An antibody Fv against a betaproteobacterial cupin domain

The starting design was an antibody Fv that sat with both VH and VL against an (S)-ureidoglycine aminohydrolase cupin domain-containing protein from Betaproteobacteria. Nothing here was measured; every structure and effect is a prediction.

Target sequence: MSASAPAASAPFLSDFRADPAPVHDNPRPDRLVQGNPDRTTWTHYSAPQGDFDCGFWACEPGAWRIAFPAGKEEFFHVISGRLRITSHAGEAREFGPGDACVIPAGFEGVFEVIEPVRKHFVVIDRNAG

Starting design: VH: EVQLVQSGAEVKKPGSSVKVSCKASGYTSTRYVDHWVRQAPGQGLEWIGEIENKDGEKNYNQKFKDRATLTVDKSTSTAYMELSSLRSEDTAVYYCARVVVDSETNELIHIWGQGTLVTVSS VL: DIQMTQSPSSVSASVGDRVTITCKASQGIIFELAWYQQKPGKSPKLLIYANNNLASGVPSRFSDSGSGTDFTLTISSLQPEDFATYFCQQNFIPPSTFGGGTKVEIK

This is the structural model for those sequences.
């Protein structure tokens, strides 16, 4: 007797020991402020609903405008390098190794990579799915 | 040299719709964003909205949000702007402008279409 | 919406003149000011983007300065091909908005 379609597996841990295929990109051209930095994303987990992604990220020096829509937020923790985020009010914060940050929903500003950055990230998008 | 070619001039009656096309004369699979801007006779420029080619992300000027529709056809590298419920004040030249980083030179470029005159008259 | 107010609306100048055009934003702008040139019957051409970034192929006689709400485009030595209308644009806060334009004419 052949089995029917396999049942969904019970959920388990997704650690970052796998070696997922990297995705390479650059910032949107119309948001560039300085340079055209190469970005690399290793996604270690994506929720089936599409509303939760996390992994490892690398970026070469450069700067671009960011605008987080309602419902989208990002946590990150810097592994190496140095970055600066400047709000539309002109208030800036720098982050280096060991620092963490939340970019909240609705945030608008400029993301600048000063020294090549490596970071872990978690992105939540409450409007996905 | 890459050019954006827009569809021809149109004469429309109030209450109708217009769909303007904007097509690249060559190239490319790279990421780009198409902006739509209009210019009424003797006036300045007014931003209508934008659409990104890879994931189709769109943003509209709130003034046009319920009348404008932006789309892209990835297979032909053609962008479209449709404006419904036309009024006489919509008479303008409509431009598409493609923002891209040239993959060979790594330079930011804006490629503008030639403009499409839309005349709305009763 | 951010209003962009350009002045003057027109200027008469001769080849070789230094021309300055001002653009005033209704609130502070960081990073996202652009300048365009438009000749009669033609589409706009980008000159400067994201403050102080000269677009590819644009001559070095074009420069901008300013911060906050007050910005200036300067043409250091006007050439015959520079007779055109110039616009500023903010891309800082949607919707993107343009100044009303400044027409540079032959004296």
């Amino acid at each position: 007797m052949s089995a029917s379609a396999p049942a969904a597996s019970a959920p388990f841990l997704s650690d970052f020991r796998a070696d997922p295929a990297p995705v390479h990109d650059n910032p949107r051209p119309d948001r560039l402020v300085q340079g055209n930095p190469d970005r690399t994303t290793w996604t270690h987990y994506s929720a089936p609903q599409g509303d939760f992604d996390c992994g490892f990220w690398a970026c070469e020096p450069g700067a671009w405008r960011i605008a987080f829509p309602a419902g989208k937020e990002e946590f990150f923790h810097v592994i190496s390098g140095r970055l600066r985020i400047t709000s539309h009010a002109g208030e800036a914060r720098e982050f280096g190794p060991g620092d963490a940050c939340v970019i909240p929903a609705g945030f608008e500003g400029v993301f600048e990579v000063i020294e090549p950055v490596r970071k872990h990230f978690v992105v939540i998008d409450r409007n996905a799915g | 040299e890459v050019q954006l070619v827009q569809s021809g001039a149109e004469v429309k009656k109030p209450g109708s719709s217009v769909k303007v096309s904007c097509k690249a004369s060559g190239y490319t699979s790279t990421r780009y964003v198409d902006h739509w801007v209009r210019q009424a006779p003797g006036q300045g420029l007014e931003w209508i909205g934008e659409i990104e080619n890879k994931d189709g992300e769109k943003n509209y000027n709130q003034k046009f949000k319920d009348r404008a529709t932006l789309t892209v056809d990835k297979s032909t590298s053609t962008a479209y702007m449709e404006l419904s419920s036309l009024r006489s004040e919509d008479t303008a030249v409509y431009y598409c402008a493609r923002v891209v980083v040239d993959s060979e030179t790594n330079e930011l470029i804006h490629i503008w279409g030639q403009g499409t005159l839309v005349t709305v008259s009763s | 919406d951010i209003q962009m107010t350009q002045s003057p609306s027109s200027v008469s100048a001769s080849v070789g003149d230094r021309v300055t055009i001002t653009c005033k934003a209704s609130q502070g702008i960081i990073f996202e000011l652009a300048w365009y040139q438009q000749k009669p019957g033609k589409s706009p051409k980008l000159l400067i983007y994201a403050n102080n970034n000269l677009a590819s192929g644009v001559p070095s006689r074009f420069s901008d300065s300013g911060s906050g709400t007050d910005f200036t485009l300067t043409i250091s030595s006007l050439q015959p091909e520079d007779f055109a209308t110039y616009f500023c644009q903010q891309n800082f806060i949607p919707p993107s908005t343009f100044g009303g334009g400044t027409k540079v004419e032959i004296k």

Numbering is sequential along each chain. Binder residues are marked VH or VL, and unmarked residues belong to the target. VH covered Arg28, Pro29 and Asp30, with VH Glu50 and VH Glu57 forming salt bridges to Arg28 and VH His35 hydrogen-bonding to Asp30. VL laid mostly hydrophobic side chains over Val33, His88 and Val110.

The first variant combined VH Asn106His, VL Ile30Tyr and VL Tyr49Ile. The asparagine had hydrogen-bonded to Asn36, the isoleucine had rested on His88 and Ala89, and the framework tyrosine had grazed Leu32. Predicted affinity fell sharply. No reliable pose emerged, so no single swap could be blamed.

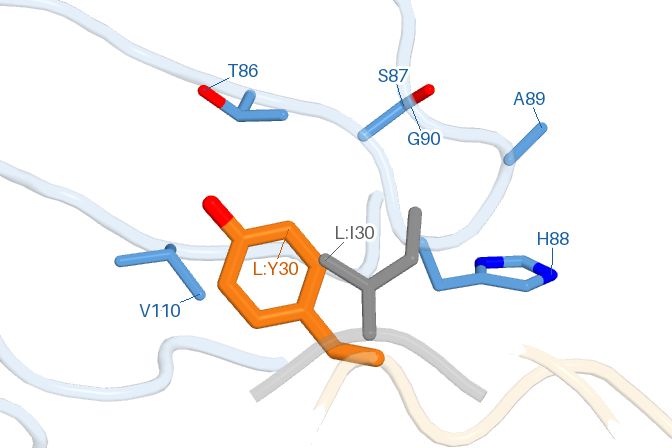
VL Ile30Tyr near Thr86, His88 and Ala89, with the old side chain gray, the new one orange and target residues blue. These views use one predicted model apiece and draw its polar contacts as dashes; the discussion ignores those that don't recur across predictions.

In CDR-L1, VL Ile30Leu and VL Phe31Tyr changed the isoleucine on His88 and Ala89 and the ring on Val33, Thr86 and Val110. The pair roughly matched the working design in the model. Leucine took over Thr86 and Val110 while tyrosine kept only Val33, suggesting that packing had merely been redistributed.

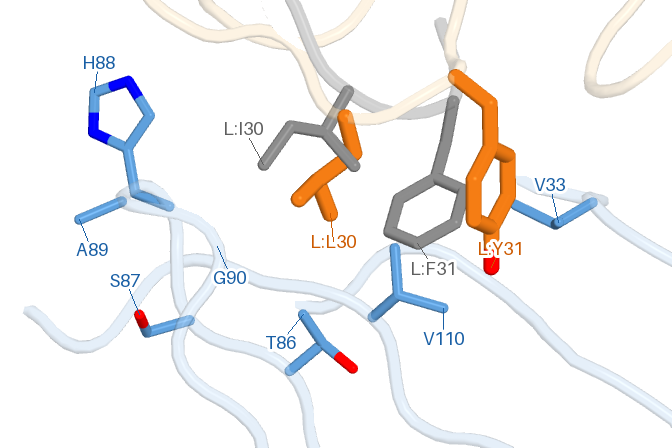
VL Ile30Leu and VL Phe31Tyr with Val33, Thr86, His88 and Val110.

VH Val101Leu enlarged a CDR-H3 residue touching Asn36, and VL Ala50Gly removed a CDR-L2 methyl group from against Val33. In the model, this left the binder much worse at binding, with no dependable pose. Crowding by leucine or a looser loop with glycine could each have been responsible.

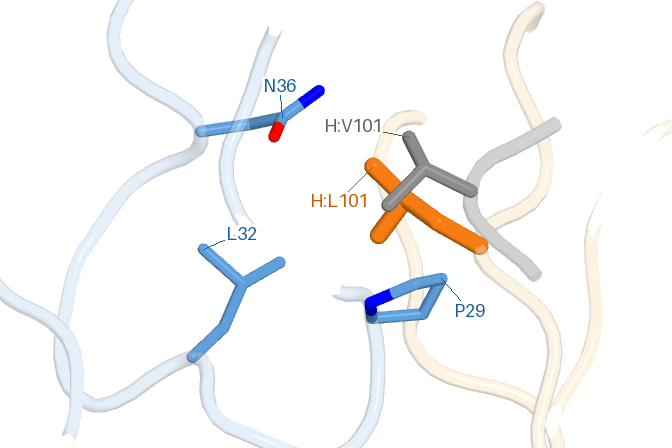
VH Val101Leu with Pro29, Leu32 and Asn36.

VH Arg31His came with VL Phe92Leu. The CDR-H1 arginine had hydrogen-bonded to the Asn26 backbone and lain against Arg28, near the similarly charged Arg39; the CDR-L3 phenylalanine had touched His88. The binder was expected to bind about as tightly. Histidine met Arg28 and Pro29, and leucine reached Arg65, His88 and Gly109. Reduced repulsion may have offset the lost hydrogen bond.

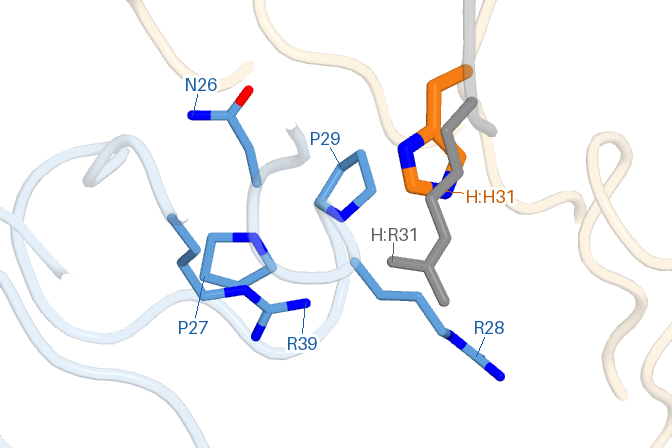
VH Arg31His with Asn26, Arg28, Pro29 and Arg39.

VL Phe31Tyr alone added a hydroxyl to the ring lying on Val33, Thr86 and Val110. Predicted affinity stayed level. Tyrosine again kept only Val33, but VL Ile30 picked up Thr86 and Ser87, which may have compensated.

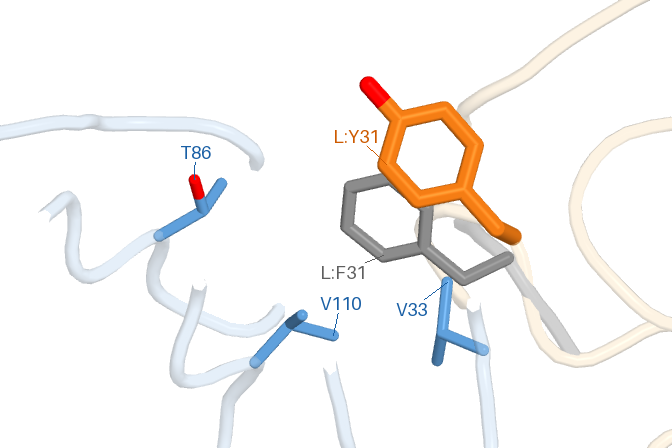
VL Phe31Tyr with Val33, Thr86 and Val110.

VH Arg31Ile and VH Val33Leu replaced the arginine bonded to the Asn26 backbone and the CDR-H1 valine seated on Arg28 and Asp30. This variant was predicted to underperform the working design badly. It had no trustworthy pose, so contacts could not explain the loss.

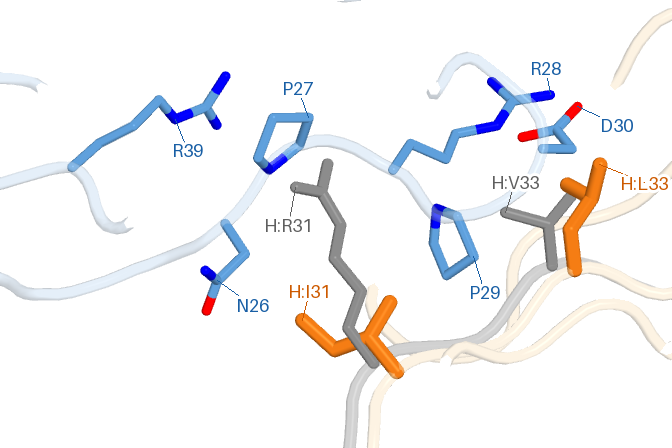
VH Arg31Ile and VH Val33Leu with Asn26, Arg28, Asp30 and Arg39.

VL Ala50Ile put a branched side chain where a methyl group had met Val33. The modelled binder appeared worse at binding. Isoleucine still touched Val33, but VL Asn53 lost its hydrogen bond to that residue's backbone and VL Phe31 left Thr86. The added bulk probably held these neighbours away from the target.

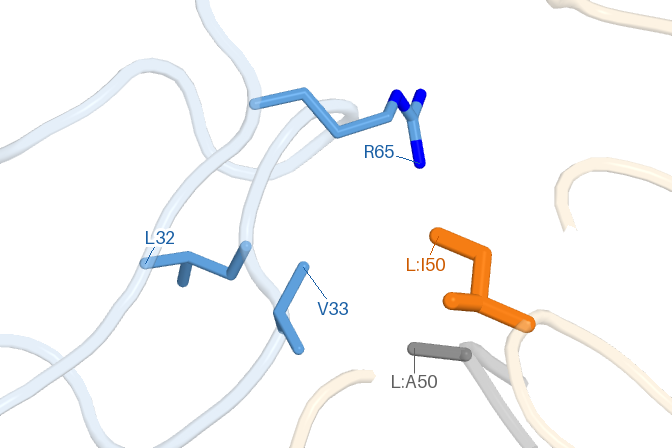
VL Ala50Ile with Leu32, Val33 and Arg65.

VH Leu108Pro replaced a CDR-H3 leucine resting on Pro29. The binder was expected to bind more tightly, and this variant became the working design. Proline settled against Leu32, VH Val101 took up Pro29, and VH Asn106 added packing against Asn36. Proline restricts the backbone, so it may have steadied a loop shape that suited this surface.

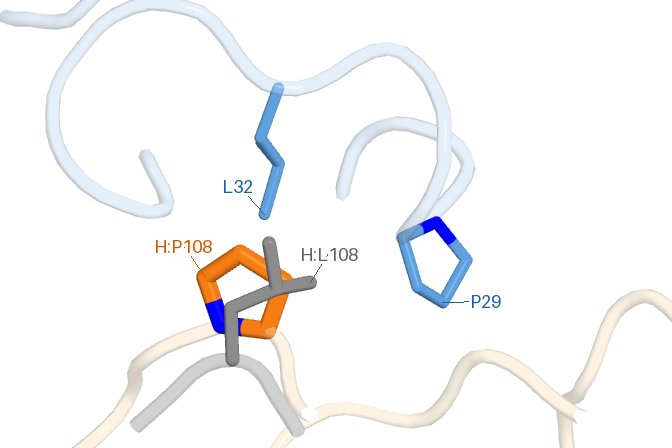
VH Leu108Pro with Pro29 and Leu32.

VL Phe92Leu and VL Ile93Val shrank two CDR-L3 residues, the first lying on His88 and the second just brushing it. Computed affinity held level. Leucine contacted Arg65, His88 and Gly109, valine contacted His88 and Glu108, and the CDR-L1 backbone gained hydrogen bonds to His88. Why these additions brought no benefit was unclear.

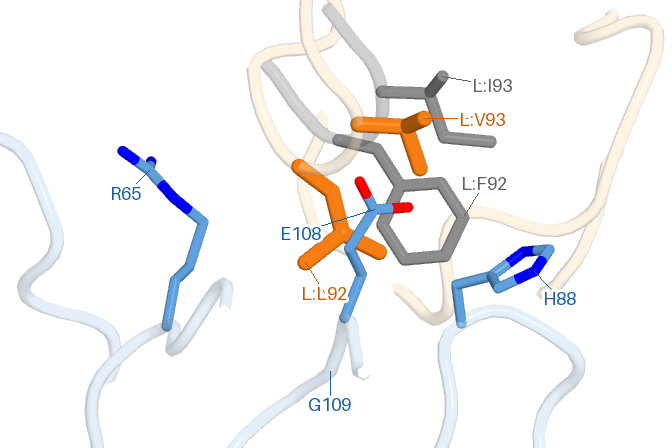
VL Phe92Leu and VL Ile93Val with Arg65, His88, Glu108 and Gly109.

VL Pro94Tyr changed a CDR-L3 proline that had no lasting contact with the target. It was predicted to match the working design and was not kept. Tyrosine hydrogen-bonded to the target's Arg31, perhaps gaining only enough to repay the cost of displacing water.

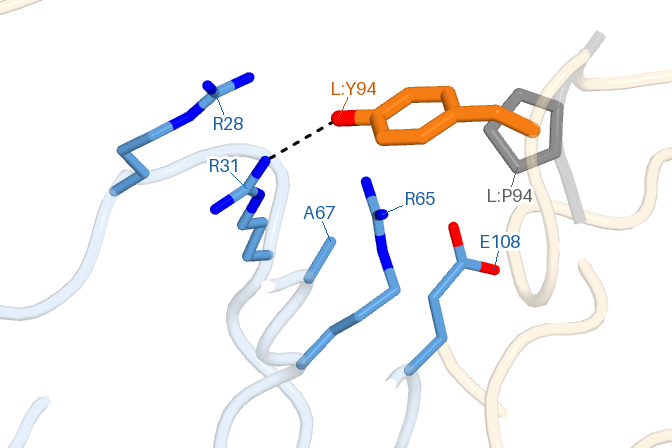
VL Pro94Tyr with the target's Arg28, Arg31, Arg65 and Glu108.

VL Ile30Leu, VL Glu32Ile and VL Asn91Asp came together. In the working design, the isoleucine only skimmed Ser87 through Gly90, the glutamate formed a salt bridge with Arg65, and the asparagine's backbone hydrogen-bonded to Arg65. In the model, the swaps left the binder better at binding, and all were carried forward. VL Leu30 lay on Thr86, Ser87, His88 and Val110, and VL Ile32 spanned Val33 and Val110. VL Asp91 kept the backbone bond despite sitting near the negative Asp30. VL Phe92 gained Arg65, Glu108 and Gly109, while VL Phe31 gave up Thr86 and Val110. Covering the two valines with nonpolar side chains plausibly outweighed the salt bridge, though no swap was tested alone.

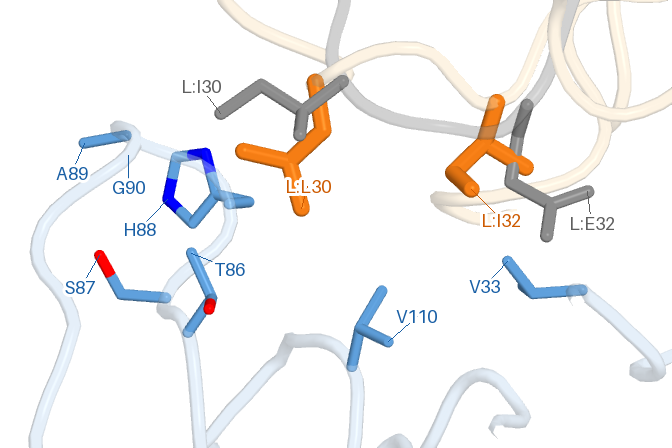
VL Ile30Leu and VL Glu32Ile with Val33, Thr86, His88 and Val110.

VH Arg31Ala, VH Val33Ile and VL Ile93Tyr replaced the arginine contacting Asn26, Arg28 and Pro29, the valine on Arg28 and Asp30, and the isoleucine on His88. The binder was expected to bind less tightly. Alanine scarcely reached Pro29, although the new isoleucine added that contact and tyrosine hydrogen-bonded to His88. VH Glu57 lost its salt bridge to Arg28, and VL Leu30 left Ser87 and Val110. Together the losses seemingly exceeded the gains.

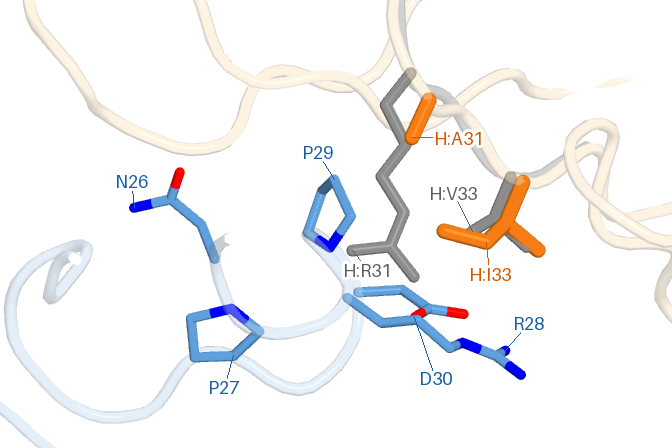
VH Val33Ile and VH Arg31Ala with Asn26, Arg28, Pro29 and Asp30.

VL Phe92Leu and VL Ile93Val were tried again, now with the phenylalanine touching Arg65, His88, Glu108 and Gly109 and the isoleucine touching His88. Predicted affinity was essentially unchanged. Leucine let go of Glu108 and valine picked it up, so the pair apparently covered the same surface.

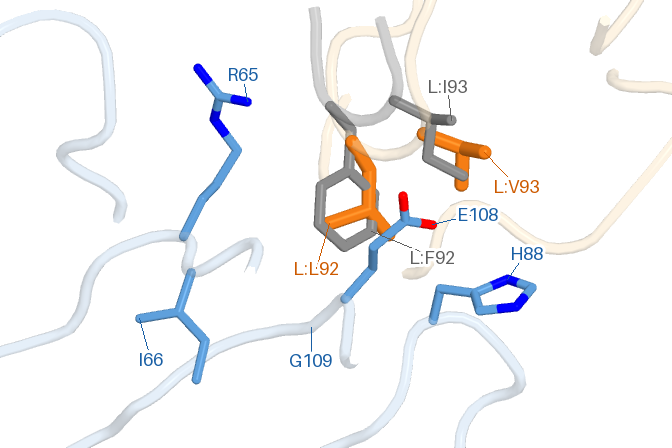
VL Phe92Leu and VL Ile93Val with Arg65, Ile66, His88, Glu108 and Gly109.

VH Asn106Phe, VH Pro108Ala and VL Leu30Asp replaced the hydrogen-bond partner of Asn36, the proline on Leu32, and the leucine on Thr86, Ser87, His88 and Val110. The set fell far short of the working design in the model and gave no credible pose. A lost hydrogen bond, a more flexible loop or a charge in a packed site could each have contributed.

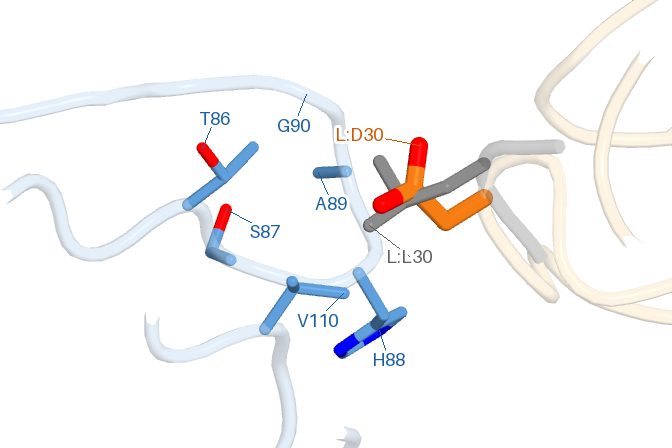
VL Leu30Asp with Thr86, Ser87, His88 and Val110.

VH Val33Met lengthened the side chain seated on Arg28 and Asp30. In the model, this left the binder worse at binding. Methionine kept both contacts, but the salt bridge from VH Glu57 to Arg28 disappeared. Extra bulk may have disturbed the fit around Arg28, consistent with the poorer variants carrying leucine or isoleucine here.

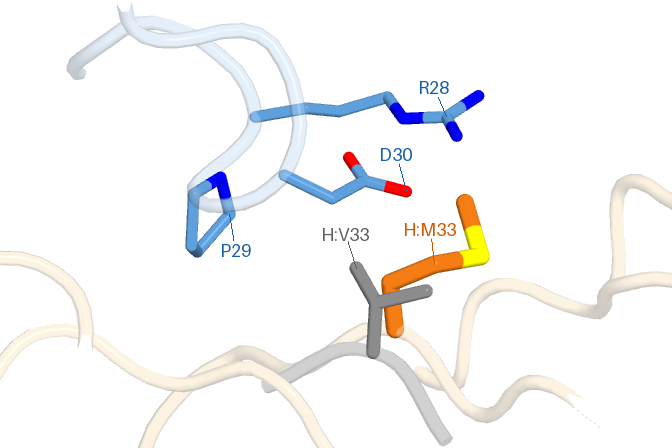
VH Val33Met with Arg28, Pro29 and Asp30.

VH Glu52Asp shortened a CDR-H2 side chain lying against Arg28, while VL Pro94Tyr again replaced the proline that lacked a stable contact. The binder was expected to bind more tightly, and both swaps were kept. Aspartate hardly reached Arg28, tyrosine hydrogen-bonded to the target's Arg31, and VH Lys54 gained a salt bridge to Asp25. VH Arg31 drew away from Asn26, Arg28 and the positive Arg39. Since the tyrosine alone had been neutral earlier, the gain may have come from the rearranged charges or from the combination.

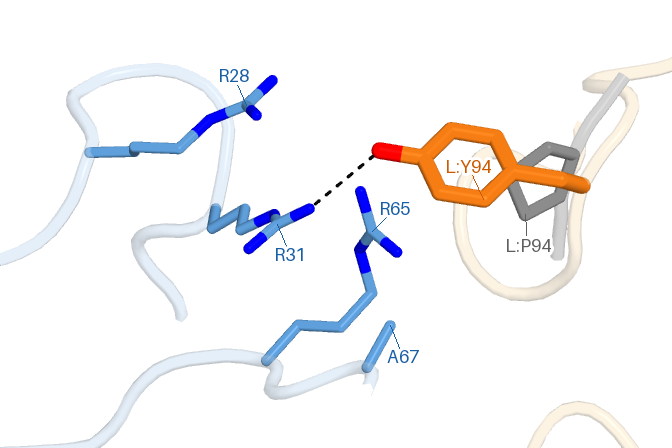
VL Pro94Tyr with the target's Arg28, Arg31, Arg65 and Ala67.

VL Ile93Val and VL Ser96Phe changed an isoleucine on His88 and Glu108 and a serine with no persistent target contact. Computed affinity stayed level, and neither swap was kept. Valine preserved both contacts and phenylalanine found no steady partner, which probably explains the tie, although VL Ile32 lost touch with Val33.

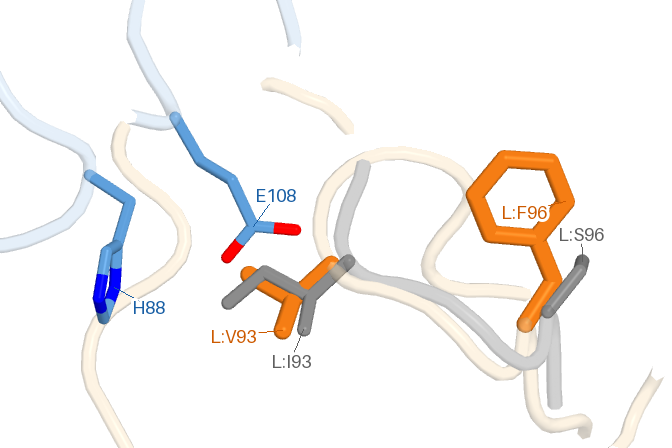
VL Ile93Val and VL Ser96Phe with His88 and Glu108.

The best design overall carried VH Glu52Asp, VH Leu108Pro, VL Ile30Leu, VL Glu32Ile, VL Asn91Asp and VL Pro94Tyr. It was predicted to bind far better than the starting design, with a confidently modelled interface.

Final design: VH: EVQLVQSGAEVKKPGSSVKVSCKASGYTSTRYVDHWVRQAPGQGLEWIGEIDNKDGEKNYNQKFKDRATLTVDKSTSTAYMELSSLRSEDTAVYYCARVVVDSETNEPIHIWGQGTLVTVSS VL: DIQMTQSPSSVSASVGDRVTITCKASQGILFILAWYQQKPGKSPKLLIYANNNLASGVPSRFSDSGSGTDFTLTISSLQPEDFATYFCQQDFIYPSTFGGGTKVEIK

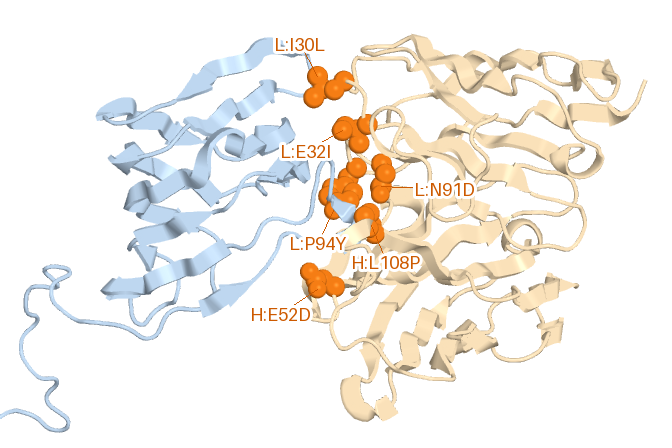
The whole final complex, with the target pale blue, the binder pale orange and side chains that differ from the start as orange spheres.

Against this target, the predictions favored compact packing surrounded by polar partners along the stretch from Asp25 to Asn36. VH Val33, VH Val99 and VH Val101 covered Arg28 through Asp30, and VH Pro108 met Leu32. Around them, VH Glu50 paired with Arg28 and VH Lys54 with Asp25, while VH His35, VL Tyr94 and VH Asn106 hydrogen-bonded to Asp30, Arg31 and Asn36 respectively. Over Val33, Val110 and Thr86 through His88, the predictions favored aliphatic side chains at VL 30 and VL 32, introduced together with VL Asp91. Either phenylalanine or tyrosine served at VL 31, and somewhat smaller hydrophobic residues were tolerated at VL 92 and VL 93.

The predictions argued most directly against extra bulk at VH 33 and VL 50. Variants that put a ring at VH 106, tyrosine or aspartate at VL 30, or leucine at VH 101 with glycine at VL 50 also fared badly, though those swaps were only seen in combination. Added contacts did not reliably improve predicted binding, and a swap's effect on its neighbours often seemed to matter as much as what it touched itself.